# Minibinder design against an Alternaria MalT-like TPR region domain-containing protein

Target sequence: MAASYVTSALDALGFDVQDCCNELAFWALRADDYPDAYEAWNAAFWHRNTPPTVHDVEWCNALELIGLSLHIHNRSAEAETYLQEALAYKERTLPHGNKRVYESLVGIARALVAQSKYVDAEAYFRRALDGYRRLFPEENRELLQITNELAYSLACQGTSRTVREAEALARKTLKIREKILGRMQQETVESVWTLGFVVEKAGRRGDARHLYERVYREGGRLLGQEHVDVLDYRSDLERLGRENDEVVQCLLF

Starting binder: MRPRRSSTLRFELERVVEVAEELISLLRRRSASDGDGGRTRRLFFFVKYFLLRVTYNIYDRYFR

Structure prediction before any mutation:
């Protein structure tokens, strides 16, 4: 019903260039609500029970687009529903070992990380990473990113075993990124940060502080001191010092 | 927990753009072949609105 209304409005506006500029500003400022866009898409494109047709690939891409967009806007539980349906379609229709399947697995894993479901996310990351390793060399950009995100998820689980594996993965990713990209690249700085986080989880706070200092220094030079990421890096350094002091003081009393 | 959002967010935004470009490509081929121009135009419009909205929200959050 709400989707029918939006579909009718879209039909009235057509494909005109004016719609791109004015409608963006209007939707972003007035509605700023993904449920309306989602419901319009669902009703305009597919009825729930529409059988698979030549349009199924388009529907799969639309589901994934909706899911990825919901996740980016912090609606990761809703996003997961769409991404799982897109994955199911790809698994039915694509050859075994197709990259598009692994891309869906990564999207689901990221939505699970945002929900703090680190064990579930690990399973999806491992399936995707196994696929990427068969398709690409270890220096592949996406493979390195998946490895780094798996390391983060393992460190968040916090067991001796998962933290040990996370450190191995983060060090390998950092080494490769340093070699290929150099130190002054955002992806390399992310890998330094990830290693710092993992080492902190391992209880080696001195080593973690050194890594976070490197992140702040190199991130600050790369992005500028007022960049959102650099402010976050500074906060990580301050948090690490504050938590250490508080723990020591609590134990003395 | 959100110290890494800008870096991971770049990869996530690239995925959004890539999926949207694939959808646009498919819709263009369909428009040329099956004659359902009204439905195909609505799908183009939807994809353009998603892309612009994602871009605007990211720009507003991180670059304004």
């Amino acid at each position: 019903m709400a989707a029918s209304y939006v579909t009718s409005a879209l039909d009235a506006l057509g494909f005109d260039v004016q719609d791109c500029c004015n409608e963006l500003a209007f939707w972003a400022l007035r509605a700023d609500d993904y449920p309306d866009a989602y419901e319009a898409w669902n009703a305009a494109f597919w009825h729930r029970n529409t059988p698979p047709t030549v349009h199924d690939v388009e529907w799969c891409n639309a589901l994934e687009l909706i899911g990825l967009s919901l996740h980016i806007h912090n609606r990761s539980a809703e996003a997961e529903t769409y991404l799982q349906e897109a994955l199911a379609y790809k698994e039915r229709t694509l050859p075994h070992g197709n990259k598009r399947v692994y891309e869906s697995l990564v999207g689901i894993a990221r939505a699970l990380v945002a929900q703090s479901k680190y064990v579930d996310a690990e399973a999806y990351f491992r399936r995707a990473l196994d696929g990427y390793r068969r398709l690409f060399p270890e220096e592949n950009r996406e493979l390195l990113q998946i490895t780094n995100e798996l390391a983060y998820s393992l460190a968040c689980q916090g067991t001796s075993r998962t933290v040990r594996e996370a450190e191995a993965l983060a060090r390998k990713t950092l080494k490769i990124r340093e070699k290929i990209l150099g130190r002054m690249q955002q992806e390399t700085v992310e890998s330094v940060w990830t290693l710092g986080f993992v080492v902190e989880k391992a209880g080696r706070r001195g080593d973690a502080r050194h890594l976070y200092e490197r992140v702040y220094r190199e991130g600050g030079r790369l992005l500028g001191q007022e960049h959102v990421d650099v402010l976050d890096y500074r906060s990580d350094l301050e948090r690490l010092g504050r938590e250490n002091d508080e723990v020591v003081q609590c134990l003395l009393f | 927990m959100r110290p890494r959002r800008s870096s991971t967010l770049r990869f996530e935004l690239e995925r959004v753009v890539e999926v949207a470009e694939e959808l646009i490509s498919l819709l263009r081929r369909r428009s040329a072949s099956d004659g359902d121009g009204g439905r195909t135009r609505r799908l183009f419009f939807f994809v353009k609105y998603f892309l612009l909205r994602v871009t605007y929200n990211i720009y507003d959050r991180y670059f304004r």

All structures and binding effects below come from computation, not experiment.

## 1. Positions 4 and 12

Arginine 4 to leucine changes an unengaged loop residue; glutamate 12 to isoleucine replaces a hydrogen-bond partner of target His71. Predicted binding holds level, so neither is kept. Ile12 loses that bond but still rests against target Ile72 and Arg110, suggesting the bond is dispensable.

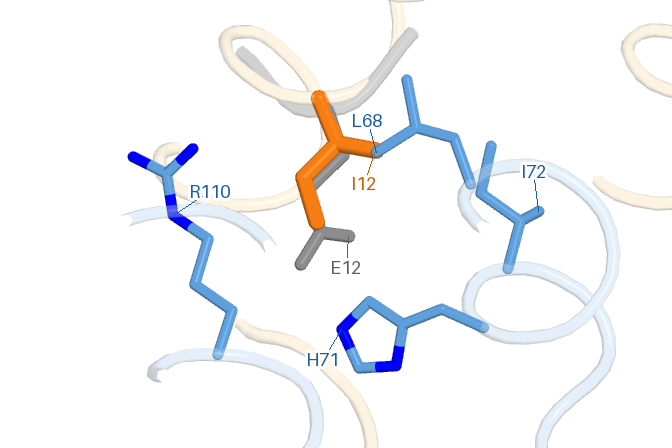
Glutamate 12 (gray) to isoleucine (orange), with target His71, Ile72 and Arg110 in blue. Only one of the repeated predictions is pictured each time, with dashes for its possible hydrogen bonds; only those that persist from model to model count as bonds in the text.

## 2. Positions 5, 6, 41 and 57

Arginine 5 to asparagine, serine 6 to histidine and asparagine 57 to leucine alter contacts with target Asp232, Asp229 and His73, respectively; arginine 41 to leucine changes an unengaged residue. The variant is predicted to leave binding unchanged and is set aside. Asn5 hydrogen-bonds to target Glu190, His6 keeps the Asp229 bond and Leu57 disengages, so gains and losses may cancel.

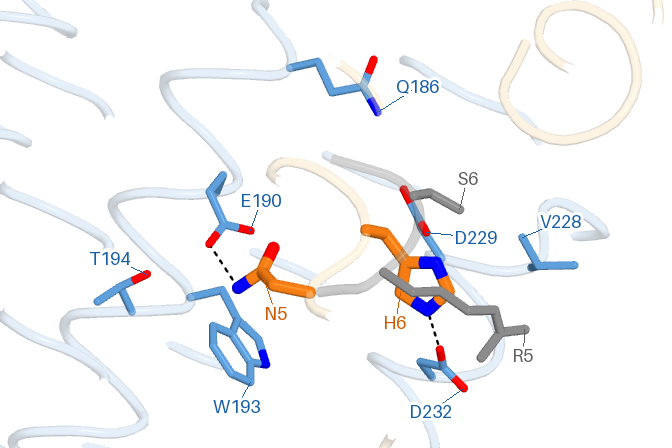
Serine 6 to histidine and arginine 5 to asparagine, near target Glu190, Asp229 and Asp232.

## 3. Positions 42 and 53

Arginine 42, which lacks a stable partner, goes to asparagine, and arginine 53, which grazes target Leu24 and Tyr34, to isoleucine. No change in binding is predicted, and both arginines stay. The replacements meet target Phe45 and Tyr34, respectively, perhaps offset by Arg5 losing its salt bridge.

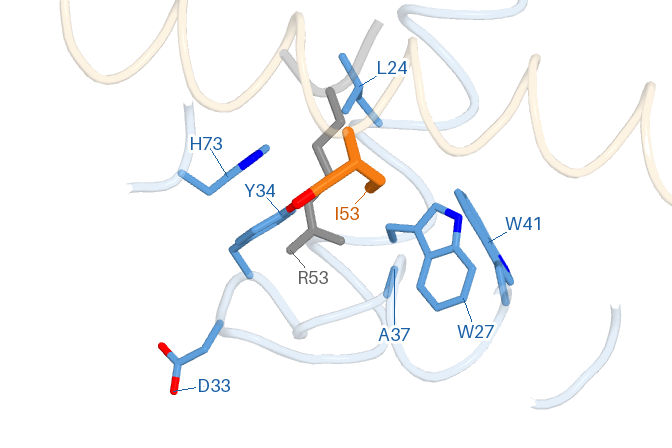
Arginine 53 to isoleucine, near target Leu24 and Tyr34.

## 4. Positions 13 and 42

Leucine 13 to isoleucine alters a residue brushing target Ile72, alongside arginine 42 to serine. Predicted binding is much the same, and the starting binder remains the working design. Ile13 still only brushes Ile72 and Ser42 finds no partner, so both appear peripheral.

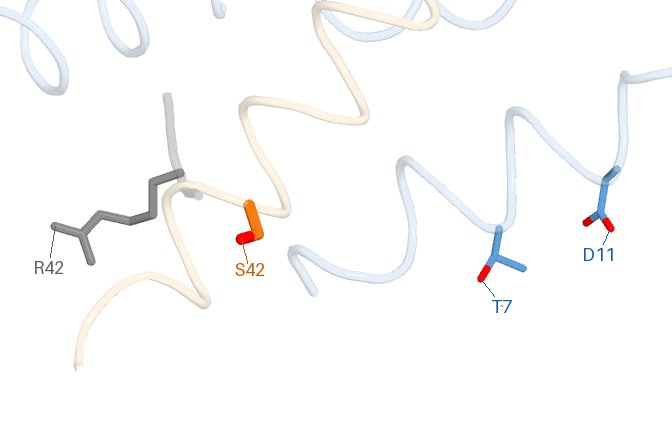
Arginine 42 to serine, with target Thr7 and Asp11.

## 5. Positions 4 and 11

Arginine 4 to valine accompanies phenylalanine 11 to arginine, which replaces a ring lying against target Arg141, Gln145 and Glu187. The pair is predicted to diminish binding and is dropped. Arg11 forms a salt bridge with target Glu190 but approaches the like-charged Arg110. The binder shifts, and Arg10 loses its hydrogen bond to target Gln186. This rearrangement may outweigh the new bridge, though neither mutation is tested alone.

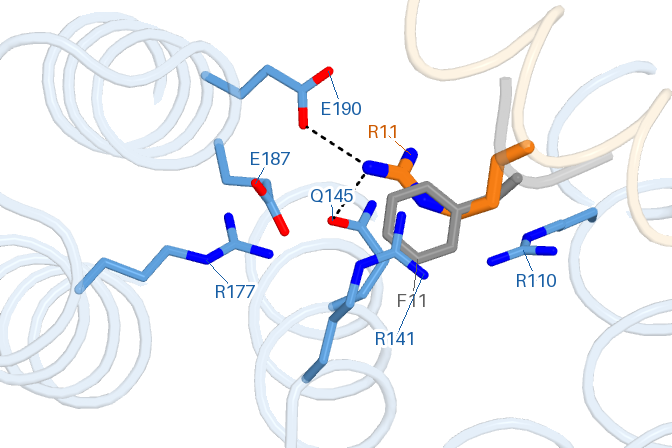
Phenylalanine 11 to arginine, among target Arg110, Arg141, Gln145 and Glu190.

## 6. Positions 11 and 57

Phenylalanine 11 to tyrosine modifies the same ring, while asparagine 57 to tyrosine enlarges the residue touching target His73. Together they are predicted to boost binding, giving a new working design. Tyr11 stays against target Arg141 and Gln145 and hydrogen-bonds to Arg141. Tyr57 covers target Ile72 and His73 and hydrogen-bonds to Asn74. A ring with a hydroxyl plausibly suits these partly polar surfaces, but the credit cannot be divided.

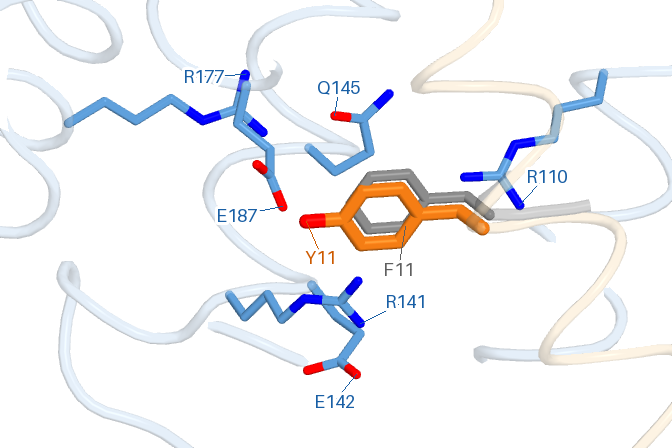
Phenylalanine 11 to tyrosine, beside target Arg141 and Gln145.

## 7. Positions 30, 42, 46 and 47

Phenylalanine 46 to tyrosine changes a ring against target Ala37 and Trp41, and valine 47 to tyrosine enlarges a residue skimming target Leu65. Arginine 30 to valine and arginine 42 to asparagine replace currently unengaged residues. This variant is predicted to diminish binding sharply and is discarded. Tyr46 leaves Trp41 for target Ala40, while Tyr47 presses on target Ala62 and Leu65. The added bulk may displace the binder's second helix, where Tyr49 and Arg53 lose contacts.

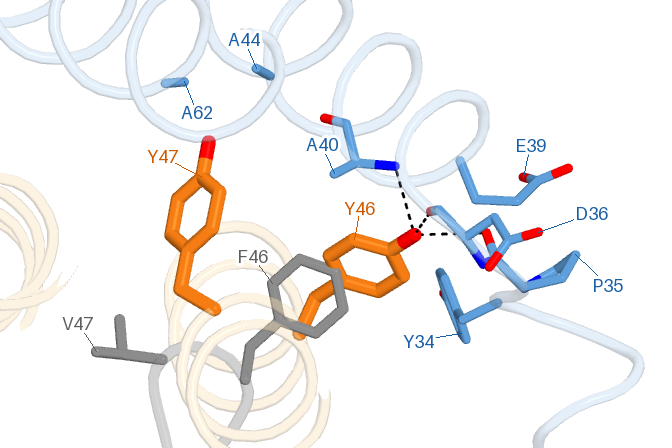
Phenylalanine 46 to tyrosine and valine 47 to tyrosine, near target Ala40 and Ala62.

## 8. Positions 2 and 23

Arginine 2, which touches target Trp193 and pairs with Asp236, goes to methionine. So does leucine 23, seated on target Glu58, Asn61 and Ala62. Binding is predicted to hold steady, and the working design stands. Met2 moves to target Val113 and Tyr152, while Met23 trades Glu58 for Leu65, apparently a comparable hydrophobic fit.

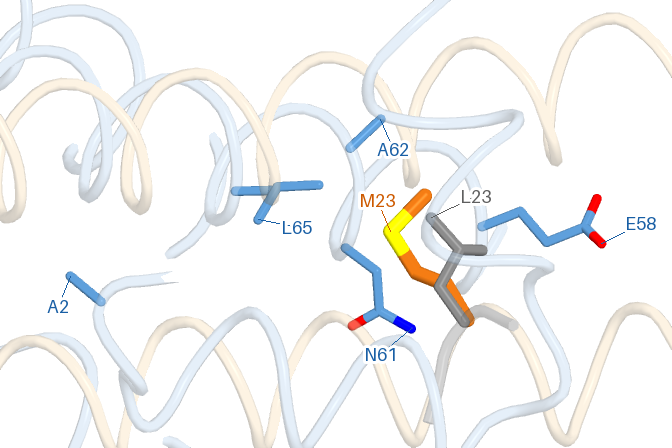
Leucine 23 to methionine, beside target Asn61, Ala62 and Leu65.

## 9. Positions 7, 39, 46 and 50

Serine 7 to valine removes a hydrogen bond to target Glu190, and arginine 39 to glutamate reverses an unpartnered charge. Phenylalanine 46 to leucine replaces the ring on target Ala37 and Trp41; phenylalanine 50 to isoleucine replaces the one on target Tyr34, Leu65, Ile66 and Ser69. The combination is predicted to boost binding and becomes the working design.

Val7 lies against target Gln186, Glu187 and Glu190. Glu39 hydrogen-bonds to target Trp59, despite the nearby negative Asp56. Leu46 reaches target Trp41, Ala62 and Ile66, while Ile50 retains all its predecessor's partners except Tyr34. Smaller aliphatic side chains may fit this hydrophobic patch better, although no mutation is isolated.

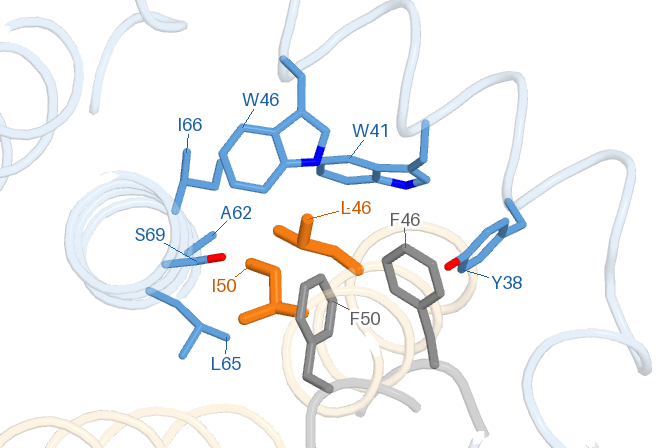
Phenylalanine 50 to isoleucine and phenylalanine 46 to leucine, against target Trp41, Leu65 and Ile66.

## 10. Positions 5, 27, 46 and 52

Arginine 5 to isoleucine removes salt bridges to target Asp232 and Asp236, and leucine 46 to isoleucine reshapes the residue on target Trp41, Ala62 and Ile66. Leucine 27 to arginine and leucine 52 to methionine alter faint contacts with target Glu58 and Leu24, respectively. The set is predicted to diminish binding and is not kept. Arg27 pairs with Glu58 and Met52 gains packing, but Ile46 retains only Trp41, and Arg4 releases target His71 and Ile72. Those losses may dominate.

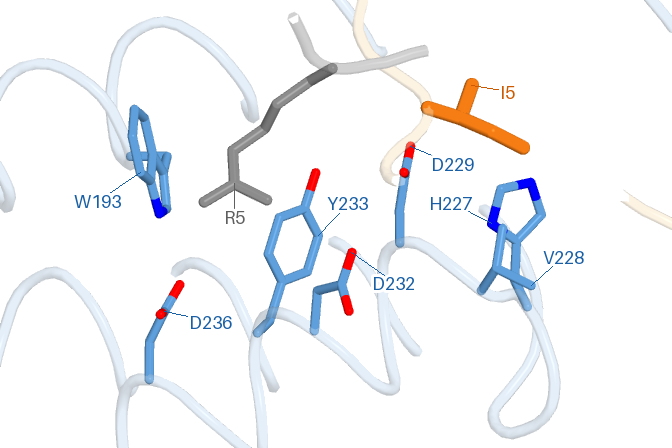
Arginine 5 to isoleucine, near target Asp229, Asp232 and Asp236.

## 11. Positions 27 and 48

Leucine 27 to tyrosine enlarges the residue grazing target Glu58; lysine 48 to arginine changes one with no lasting contact. These mutations are predicted to diminish binding, so both are dropped. Arg48 gains target Phe15 and a salt bridge to Glu23, while Tyr27 finds no partner. The cost may lie elsewhere, as Glu39 and Leu46 lose packing against target Trp59 and Trp41.

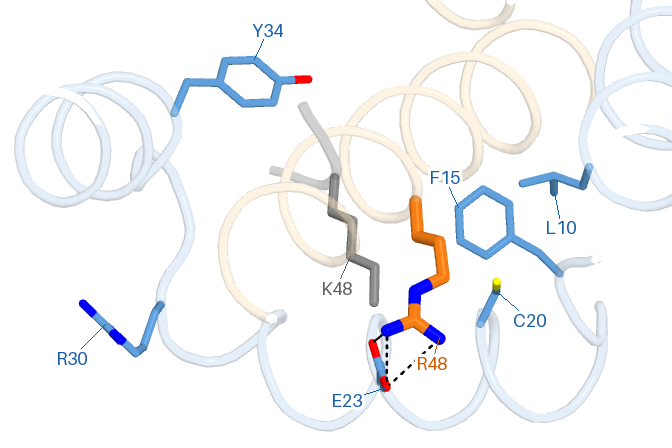
Lysine 48 to arginine, beside target Phe15 and Glu23.

## 12. Positions 17, 22, 52 and 54

Glutamate 22 to aspartate shortens the partner of target Arg100, and valine 17 to threonine changes a noncontacting residue. Leucine 52 to alanine and valine 54 to threonine alter residues at target Leu24 and Ser69, respectively. The variant is predicted to diminish binding and is abandoned. Asp22 keeps its salt bridge and Thr54 hydrogen-bonds to Ser69. However, the binder shifts, with Leu46 leaving target Ala62 and Val47 leaving Leu65, possibly loosening the hydrophobic interface.

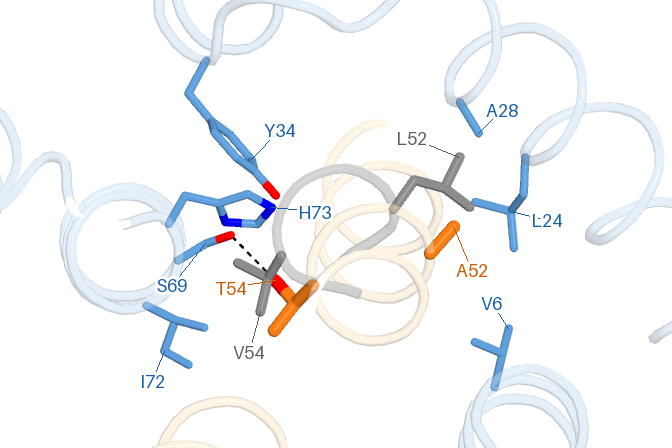
Valine 54 to threonine and leucine 52 to alanine, near target Ser69 and Leu24.

## 13. Positions 11, 42, 52 and 57

Tyrosine 11 to arginine removes the ring on target Arg141 and Gln145; tyrosine 57 to tryptophan enlarges the one on target Ile72 and His73. Arginine 42 to threonine and leucine 52 to lysine alter marginal contacts with target Trp41 and Leu24. Predicted binding barely moves, and nothing carries forward. Arg11 makes little contact, but Trp57 preserves its packing and Thr42 settles on target Trp41 and Phe45, perhaps compensating. A ring at 11 therefore seems not to be essential.

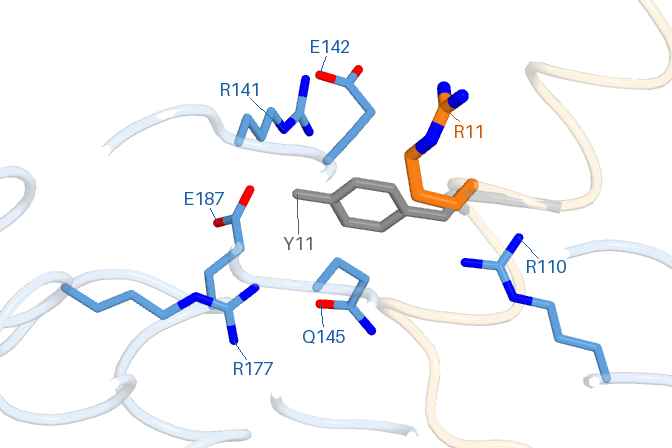
Tyrosine 11 to arginine, near target Arg110, Arg141 and Glu142.

## 14. Positions 7, 9, 27 and 59

Valine 7 to asparagine changes the residue against target Gln186, Glu187 and Glu190, and leucine 9 to phenylalanine the one on target Ile72. Leucine 27, skimming target Glu58, goes to histidine, and the unengaged tyrosine 59 to methionine. Together these are predicted to diminish binding, leaving the working design in place. Asn7 loses Gln186 and Glu187, while Phe9 and Arg4 both leave Ile72. Modest gains by His27 and Met59 apparently cannot compensate.

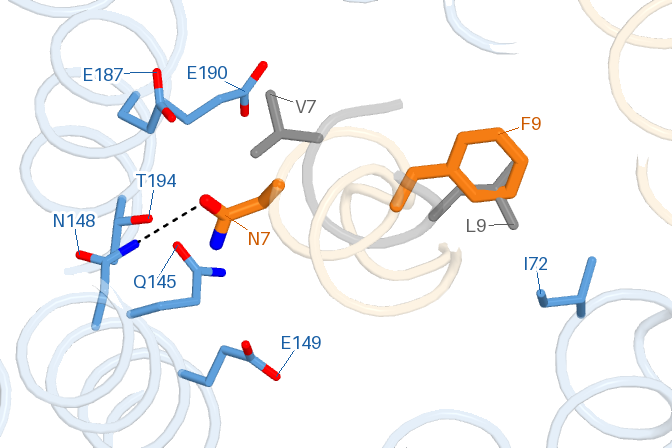
Valine 7 to asparagine and leucine 9 to phenylalanine, with target Ile72, Gln145 and Glu190.

## 15. Positions 5 and 56

Arginine 5 to glutamate reverses the charge facing target Asp232 and Asp236; tyrosine 56 to aspartate removes a ring from target Leu24. The pair is predicted to have little effect on binding and is not adopted. Glu5 relocates to target Glu190, and Asp56 of the binder hydrogen-bonds to target Tyr5. These contacts do not readily explain the tolerance, but Arg5's salt bridges appear dispensable.

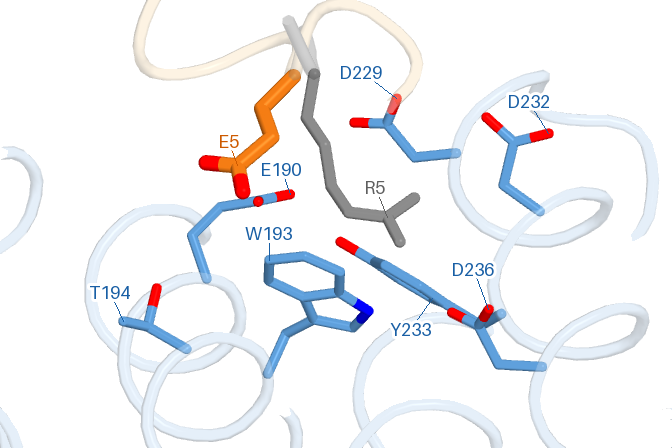
Arginine 5 to glutamate, near target Glu190, Asp232 and Asp236.

## The overall best design

Variant 9, which includes the tyrosines from variant 6, is predicted to bind far better than the start, with a confidently modelled interface.

Final binder: MRPRRSVTLRYELERVVEVAEELISLLRRRSASDGDGGETRRLFFLVKYILLRVTYYIYDRYFR

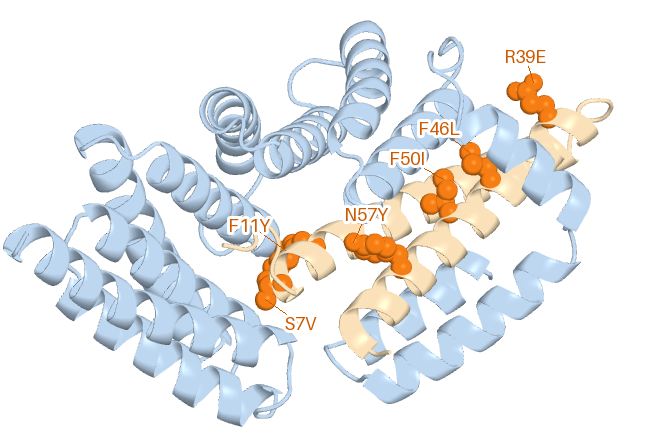
The final complex, with the target pale blue, the binder pale orange and mutated side chains as orange spheres.

## What the target wants

The predictions favor aliphatic side chains along the target's Ala62, Leu65, Ile66 and Leu68, supplied by binder Val16, Val19, Leu23, Leu46, Val47 and Ile50. They also favor valine at binder position 7, glutamate at 39 beside target Trp59, and aromatic rings at 11 and 57, against target Arg141 and Ile72/His73. These mutations arrive in groups, so individual contributions remain uncertain.

Binder Glu14, Arg15 and Glu22 provide complementary charges for target Arg141, Glu64/Glu103 and Arg100, respectively, though their necessity is untested.

The predictions argue against paired tyrosines at binder positions 46 and 47, and against loosening the hold on target Trp41, Ala62 or Ile72. Every variant replacing Leu27 also fares worse, always with other mutations present. A new salt bridge seems a poor trade for established packing.